# Nanobody mutations against a DUF2249 domain-containing protein

The target was a DUF2249 domain-containing protein from Gammaproteobacteria.

Target sequence: MCKEIILDVHEMQSPEPMEVVMKGLENLKQGEYLRMLHRMQPFPLYDILLDNGFRYKVTDGEYGFDIYMWFAKDKKTGELIKSLI

Starting nanobody, numbered sequentially along the chain: QVQLVESGGGSVQAGGSLRLSCAASGSLSRFKTLAWFRQAPGKGREGVAVIGQGTYYADAVKGRFTISQDNAKNTLYLQMNSLKPEDTAMYYCAASPFYLRADSLSRAAYYFYWGQGTQVTVSS

This is the structural model for those sequences.
Amino acid sequence: MCKEIILDVHEMQSPEPMEVVMKGLENLKQGEYLRMLHRMQPFPLYDILLDNGFRYKVTDGEYGFDIYMWFAKDKKTGELIKSLI
Amino acid sequence: QVQLVESGGGSVQAGGSLRLSCAASGSLSRFKTLAWFRQAPGKGREGVAVIGQGTYYADAVKGRFTISQDNAKNTLYLQMNSLKPEDTAMYYCAASPFYLRADSLSRAAYYFYWGQGTQVTVSS
């Protein structure tokens, strides 16, 4: 039972996408994952995710890229995301 | 819900010193990265000093400015020595709940909590 939280930033200009995703991460709970809909890969975000106990997966998306983000220790959510992609 | 309030700004002659303080309404220890930014007229906000996994300074202030944190007083400080007219700016205290990497430390977009600013004016 995993909850998807969609962050649609594909029309936003820097720095708004980063502000949105960082707030989403601050509010994230076990059993939830973020799915960010983006035009571009947010490369600076990836190291921040890893340093702060998150995992991520990037896929092709409707507007360019979809970035999935979840807690590293949330194995059930991680397995679900692997099965979706 | 966290409010940050800066104080200690003012006018000083070149070569002088000021100490800025940033009081938080919640515990500062919840933040992994704390910083001072400044904004001169007609310019963007720039990172000046950061305390996170380590301590980092902009090149323009190295050796003159010192960032410190007093968790017992729930306050972040910026000691500014040997002040120059070029240091004239509005100074802002900022906080992030996340550890940040070196290439992100001076970027305002990675900080969620901001004070209203305190003016520092250095006359020649």

All structures and effects on binding described here were predicted by computation, not measured.

Step 1. P97V replaced a proline in the binder's CDR3 that rested against Glu26, on a helix of the target. The variant was a better predicted binder than the starting design and became the baseline. Val97 touched the same glutamate, so the contacts did not explain the gain. Valine may have kept a small nonpolar surface there while freeing the backbone from proline's ring.

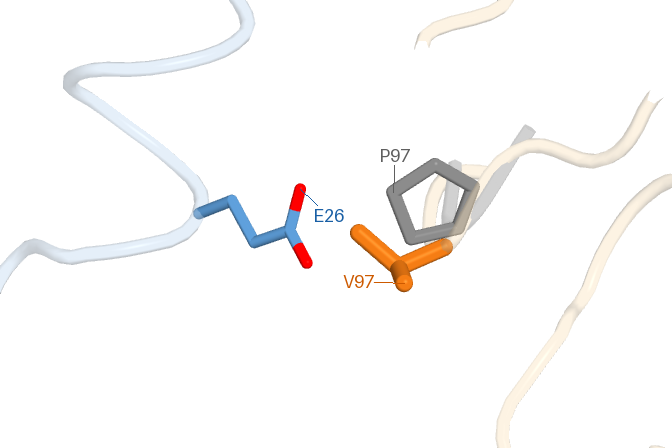
P97V beside target Glu26, with the old side chain in gray, the new one in orange and the target residue in blue. Here and below, any dashes link polar atoms that lie close in one sampled model; the text follows the consensus of the predictions, so the two can differ.

Step 2. S96W put tryptophan in place of a CDR3 serine that had no consistent contact with the target. This made a far poorer predicted binder, and serine stayed. Trp96 reached target Met22, but binder Tyr99 stopped packing against target Asn52. The large ring probably crowded the loop out of its preferred fit.

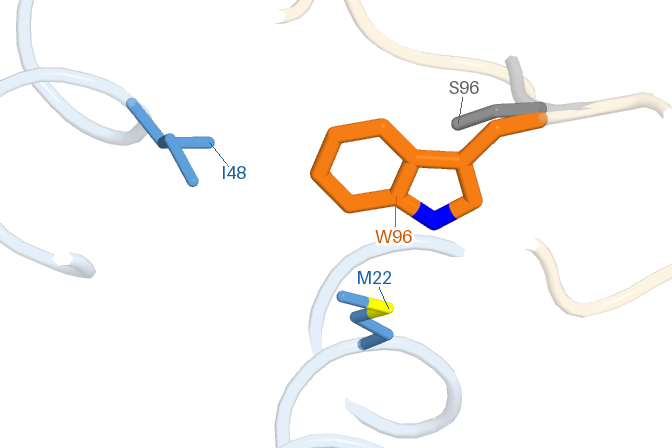
S96W with target Met22 and Ile48.

Step 3. F98E changed a CDR3 phenylalanine that lay against target Met22, Leu25, Glu26, Asn52 and Phe54. The result was a far poorer predicted binder and was dropped. The variant could not be placed reliably on the target, so its contacts were unknown. A carboxylate would likely be costly to bury in this largely nonpolar site, especially beside Glu26.

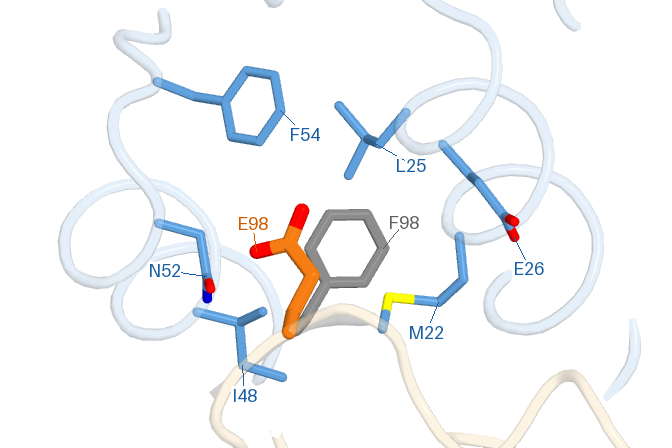
F98E laid onto the earlier design's pose, with target Met22, Leu25, Glu26, Ile48, Asn52 and Phe54.

Step 4. Y99K exchanged a CDR3 tyrosine that leaned on target Asn52 and hydrogen-bonded to it through the backbone. Lysine gave a better predicted binder and joined Val97 in the baseline. The backbone bond survived while the packing disappeared. This suggested that the main chain supplied the useful interaction and that the aromatic ring was dispensable or even in the way.

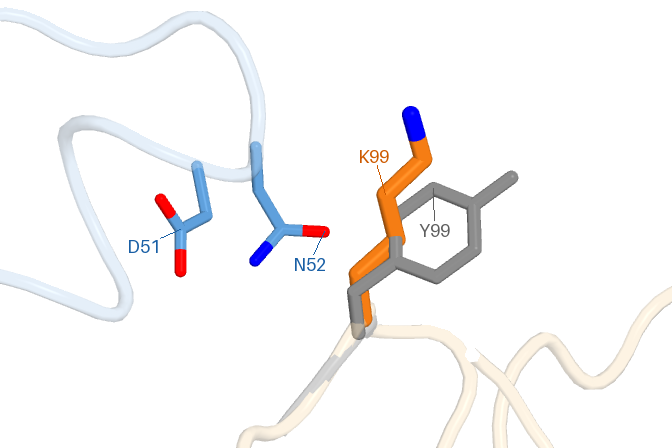
Y99K near target Asp51 and Asn52.

Step 5. R101Y replaced a CDR3 arginine that packed against target Asp47 and formed salt bridges with Asp47 and Asp51. The variant was a poorer predicted binder than the baseline and was set aside. Tyr101 lay against Asp51 with no charge pairing, and binder Tyr110 picked up target Met22. A bulky neutral group may have screened the acidic patch from water while offering little in return.

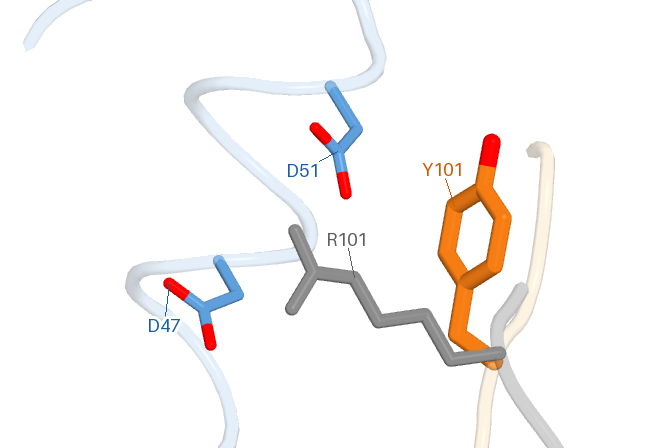
R101Y with target Asp47 and Asp51.

Step 6. R101L substituted leucine for the same arginine, the partner of target Asp47 and Asp51. A poorer predicted binder resulted, and the baseline stood. Leu101 touched Asp47 and binder Tyr110 gained target Met22, but binder Leu100 lost its contact with target Ile48. A hydrophobic side chain probably suited the carboxylates badly and may have disturbed the adjoining part of the loop.

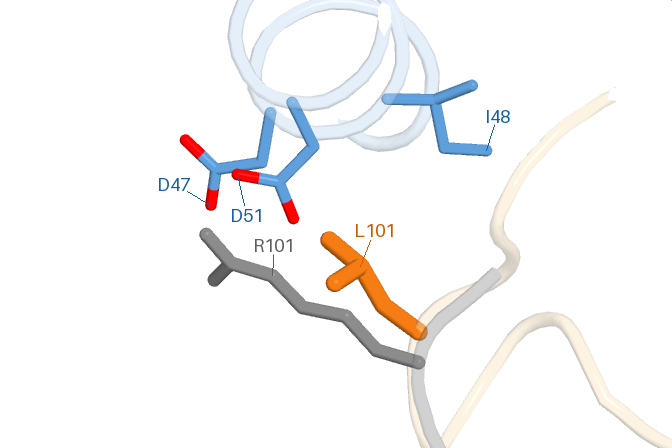
R101L with target Asp47, Ile48 and Asp51.

Step 7. F98N put asparagine where the binder's phenylalanine met target Met22, Leu25, Glu26, Asn52 and Phe54. It produced a much poorer predicted binder and was not kept. No dependable structure of the complex emerged. Because asparagine is neutral, the loss of the large nonpolar ring seemed enough to do the damage without any added charge.

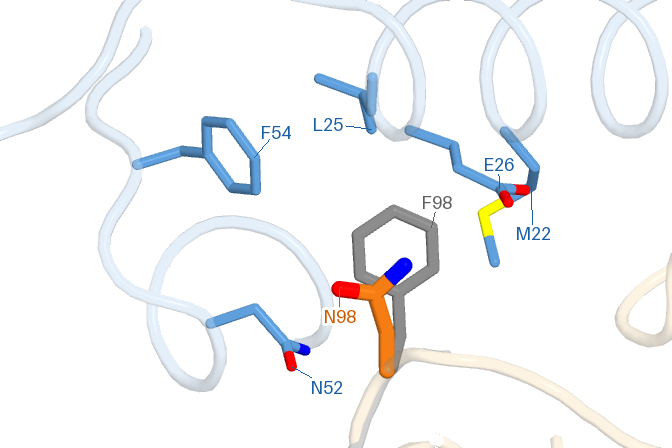
F98N superimposed on the earlier design's pose, among target Met22, Leu25, Glu26, Asn52 and Phe54.

Step 8. V97N swapped the binder valine resting on target Glu26 for a polar residue of similar size. The design became a far poorer predicted binder, so valine remained. Asn97 hydrogen-bonded to Glu26, binder Tyr110 gained target Met22, and binder Phe112 gained Met22 and Glu26. However, the salt bridge from Arg30 in CDR1 to Glu26 was lost, as was the packing of binder Leu100 on target Ile48 and binder Ala109 on target Pro15. The new hydrogen bond apparently came with a rearrangement that cost more than it returned.

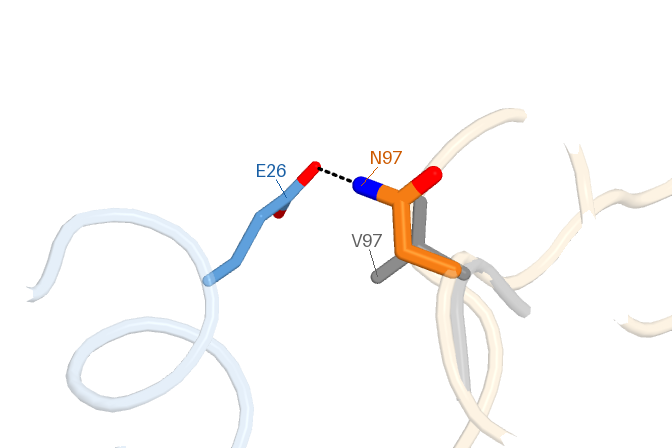
V97N beside target Glu26.

Step 9. F98T introduced threonine at the CDR3 position that contacted target Met22, Leu25, Glu26, Asn52 and Phe54. This was a far poorer predicted binder, and Phe98 was retained. How the variant would sit on the target was uncertain. A short, partly polar side chain presumably could not span the space between the target's helices and Phe54 on its strand.

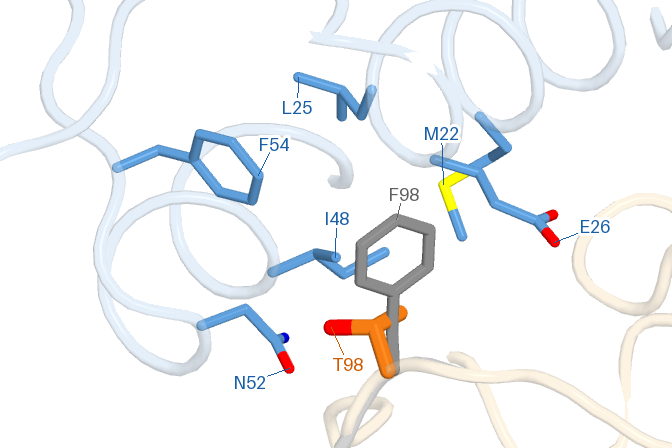
F98T laid onto the earlier design's pose, with target Met22, Leu25, Glu26, Ile48, Asn52 and Phe54.

Step 10. F112L altered a phenylalanine late in CDR3 that, in the current baseline, touched only target Lys23. The mutation yielded a better predicted binder and was carried forward. Leu112 kept Lys23 and also packed against target Met22. The smaller, more flexible hydrophobic side chain probably fitted the helix surface more closely than the flat ring had.

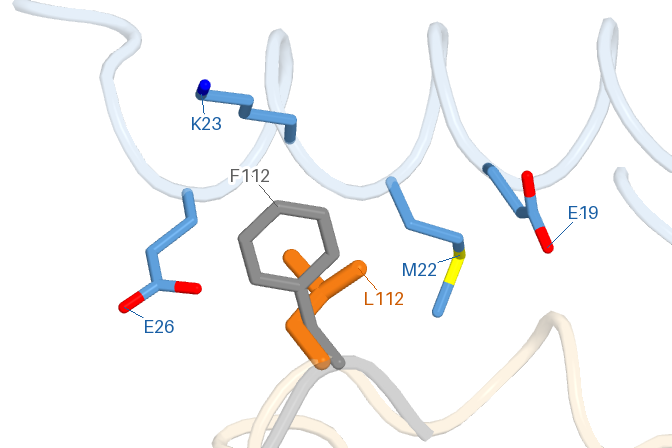
F112L with target Glu19, Met22, Lys23 and Glu26.

Step 11. R101G removed the binder side chain that formed salt bridges with target Asp47 and Asp51. The glycine variant was a better predicted binder and became the new baseline. Gly101 had no stable target contact, while binder Arg107 came to rest on target Pro44. The salt bridges were evidently not essential. Glycine may have let the loop settle differently without pressing neutral bulk against the aspartates, as tyrosine and leucine had.

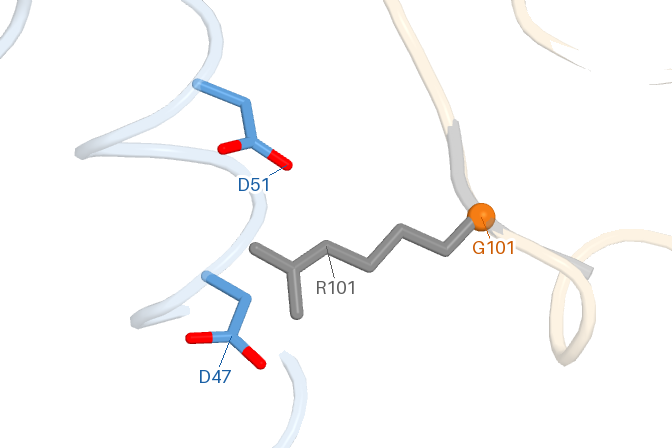
R101G near target Asp47 and Asp51.

Step 12. Y110F took the hydroxyl off a CDR3 tyrosine that lay against target Met18 and Ile48. The outcome was a poorer predicted binder, and tyrosine stayed. Phe110 kept those partners and added target Met22, Pro44 and Leu45. Binder Arg107 left Pro44 to contact Ile48 and form a salt bridge with target Asp47, and binder Ala109 lost target Pro15. The hydroxyl may have held the ring in a position that better suited its neighbors, although the contacts alone did not settle this.

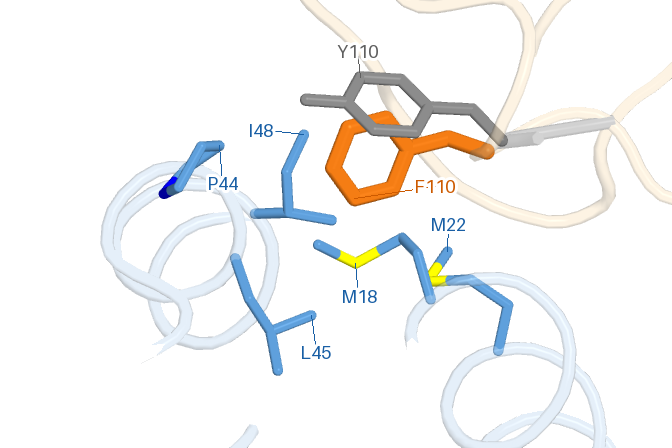
Y110F among target Met18, Met22, Pro44, Leu45 and Ile48.

Step 13. A109I enlarged a CDR3 alanine that touched Pro15 in a target loop and Met18 in the following helix. Isoleucine made the design a poorer predicted binder and was discarded. Ile109 preserved those contacts and also reached target Glu19. The branched side chain may have been too large for the spot, or unfavorable beside a carboxylate.

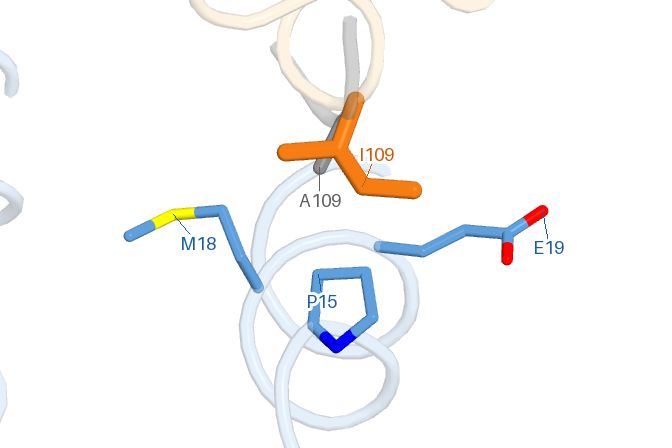
A109I with target Pro15, Met18 and Glu19.

Step 14. F98W placed a larger aromatic ring where binder Phe98 sat against target Met22, Leu25, Glu26, Asn52 and Phe54. The variant was about as good a predicted binder as the baseline, which kept phenylalanine. Trp98 contacted the same residues. The site appeared to accept either aromatic side chain, with no reward for the extra size.

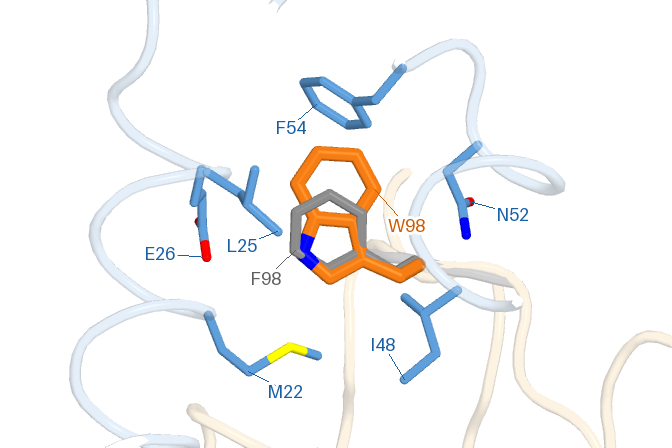
F98W among target Met22, Leu25, Glu26, Ile48, Asn52 and Phe54.

Step 15. L112W replaced the binder leucine that lay on target Met22 and Lys23. What came out was a far poorer predicted binder, so leucine was retained. Trp112 touched Lys23 and target Glu19 but not Met22, and binder Arg107 lost target Pro44. The indole was probably too large to settle beside the methionine, consistent with leucine's earlier advantage over phenylalanine.

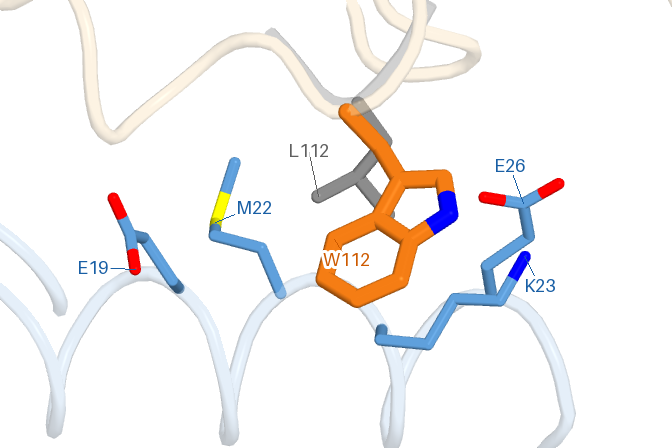
L112W with target Glu19, Met22, Lys23 and Glu26.

Step 16. L100F changed a CDR3 leucine packed against Ile48 on a target helix. It gave neither a better nor a poorer predicted binder, and the baseline was unchanged. Phe100 touched target Met22 as well as Ile48, and binder Lys99 gained a hydrogen bond to the backbone of target Asp51. Either hydrophobic residue seemed adequate to cover Ile48, and it was unclear why the added contacts brought no benefit.

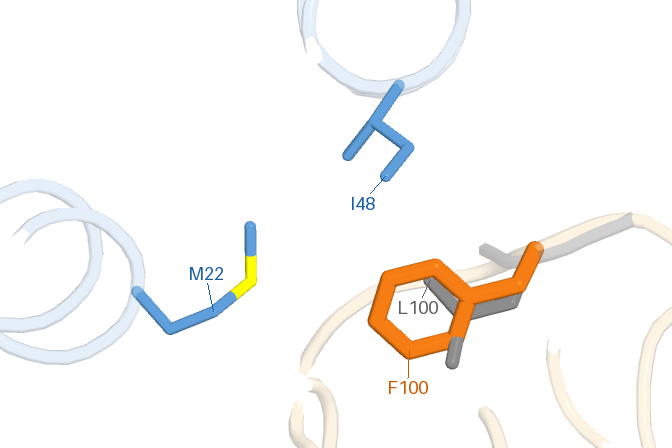
L100F beside target Met22 and Ile48.

Step 17. F98L put an aliphatic side chain in place of the binder ring that contacted target Met22, Leu25, Glu26, Asn52 and Phe54. This was a poorer predicted binder and was not adopted. Leu98 held only Met22 and Asn52. Elsewhere, binder Gln53 hydrogen-bonded to target Asp51, binder Tyr110 and Leu112 gained Met22 and Glu26 respectively, and binder Arg107 lost target Pro44. Leucine cost less than the polar substitutions had, likely because it was hydrophobic, but it seemed to lack the reach of an aromatic ring.

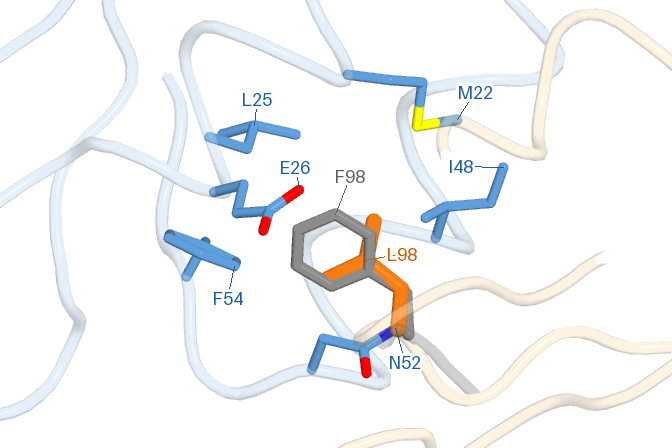
F98L with target Met22, Leu25, Glu26, Ile48, Asn52 and Phe54.

Step 18. K99T substituted threonine for the binder lysine whose backbone hydrogen-bonded to target Asn52. The variant and the baseline were roughly equal as predicted binders, and lysine stayed. Thr99 made the same backbone bond. The gain in step 4 therefore probably owed more to removing tyrosine than to adding a positive charge.

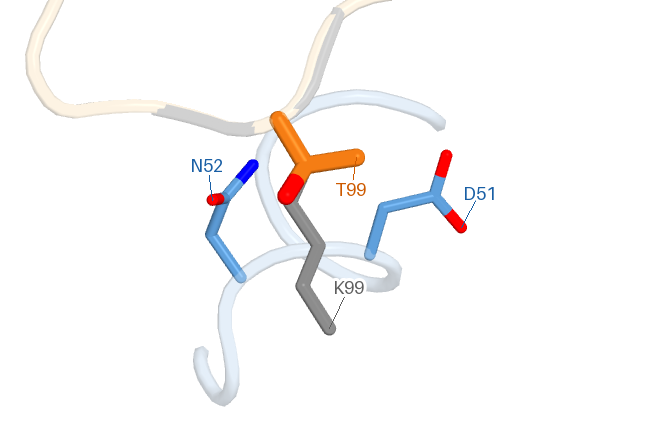
K99T near target Asp51 and Asn52.

The best design overall was the baseline reached in step 11, which carried P97V, Y99K, R101G and F112L, all in CDR3. It was a far better predicted binder than the starting nanobody, and its interface was modelled with confidence.

Final sequence: QVQLVESGGGSVQAGGSLRLSCAASGSLSRFKTLAWFRQAPGKGREGVAVIGQGTYYADAVKGRFTISQDNAKNTLYLQMNSLKPEDTAMYYCAASVFKLGADSLSRAAYYLYWGQGTQVTVSS

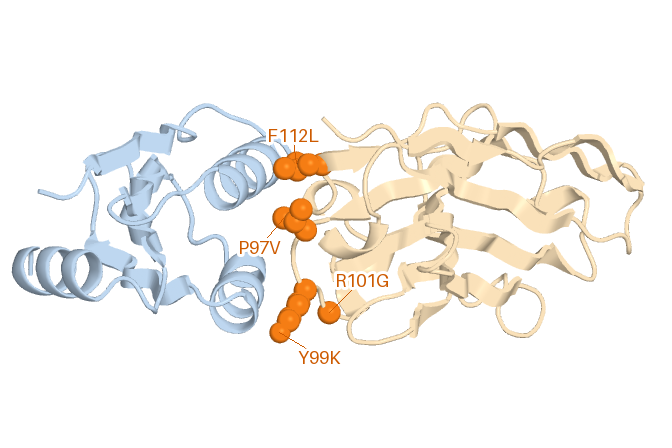
The whole final complex, with the target in pale blue, the binder in pale orange and the side chains that differ from the start as orange spheres.

Against this target, the predictions favored a CDR3 that laid well-fitted hydrophobic side chains across the helical surface around target Met18, Met22, Leu25 and Ile48. Binder position 98 appeared to be the anchor and needed an aromatic ring, phenylalanine or tryptophan, to reach target Leu25 and Phe54. Around it, the preferred binder residues were modest in size: valine at 97 against target Glu26, alanine at 109 against Pro15 and Met18, and leucine at 112 against Met22 and Lys23. Leucine or phenylalanine at binder position 100 covered target Ile48, and tyrosine was preferred to phenylalanine at 110, against Met18 and Ile48.

The favored polar contacts centered on target Glu26, which took a salt bridge from binder Arg30 and a hydrogen bond from binder Tyr113. Target Asn52 bonded to the backbone of binder position 99, where lysine and threonine served about equally. At binder position 101, glycine was preferred even to a salt-bridging arginine, and it came with packing of binder Arg107 on target Pro44.

The predictions disfavored polar or charged residues at binder position 98, asparagine at 97, tryptophan at 96 or 112, isoleucine at 109, and bulky neutral residues at 101 beside the target's aspartates. Several poorer predicted binders gained contacts, so the size and chemistry of a side chain were a better guide than how much of the target it touched.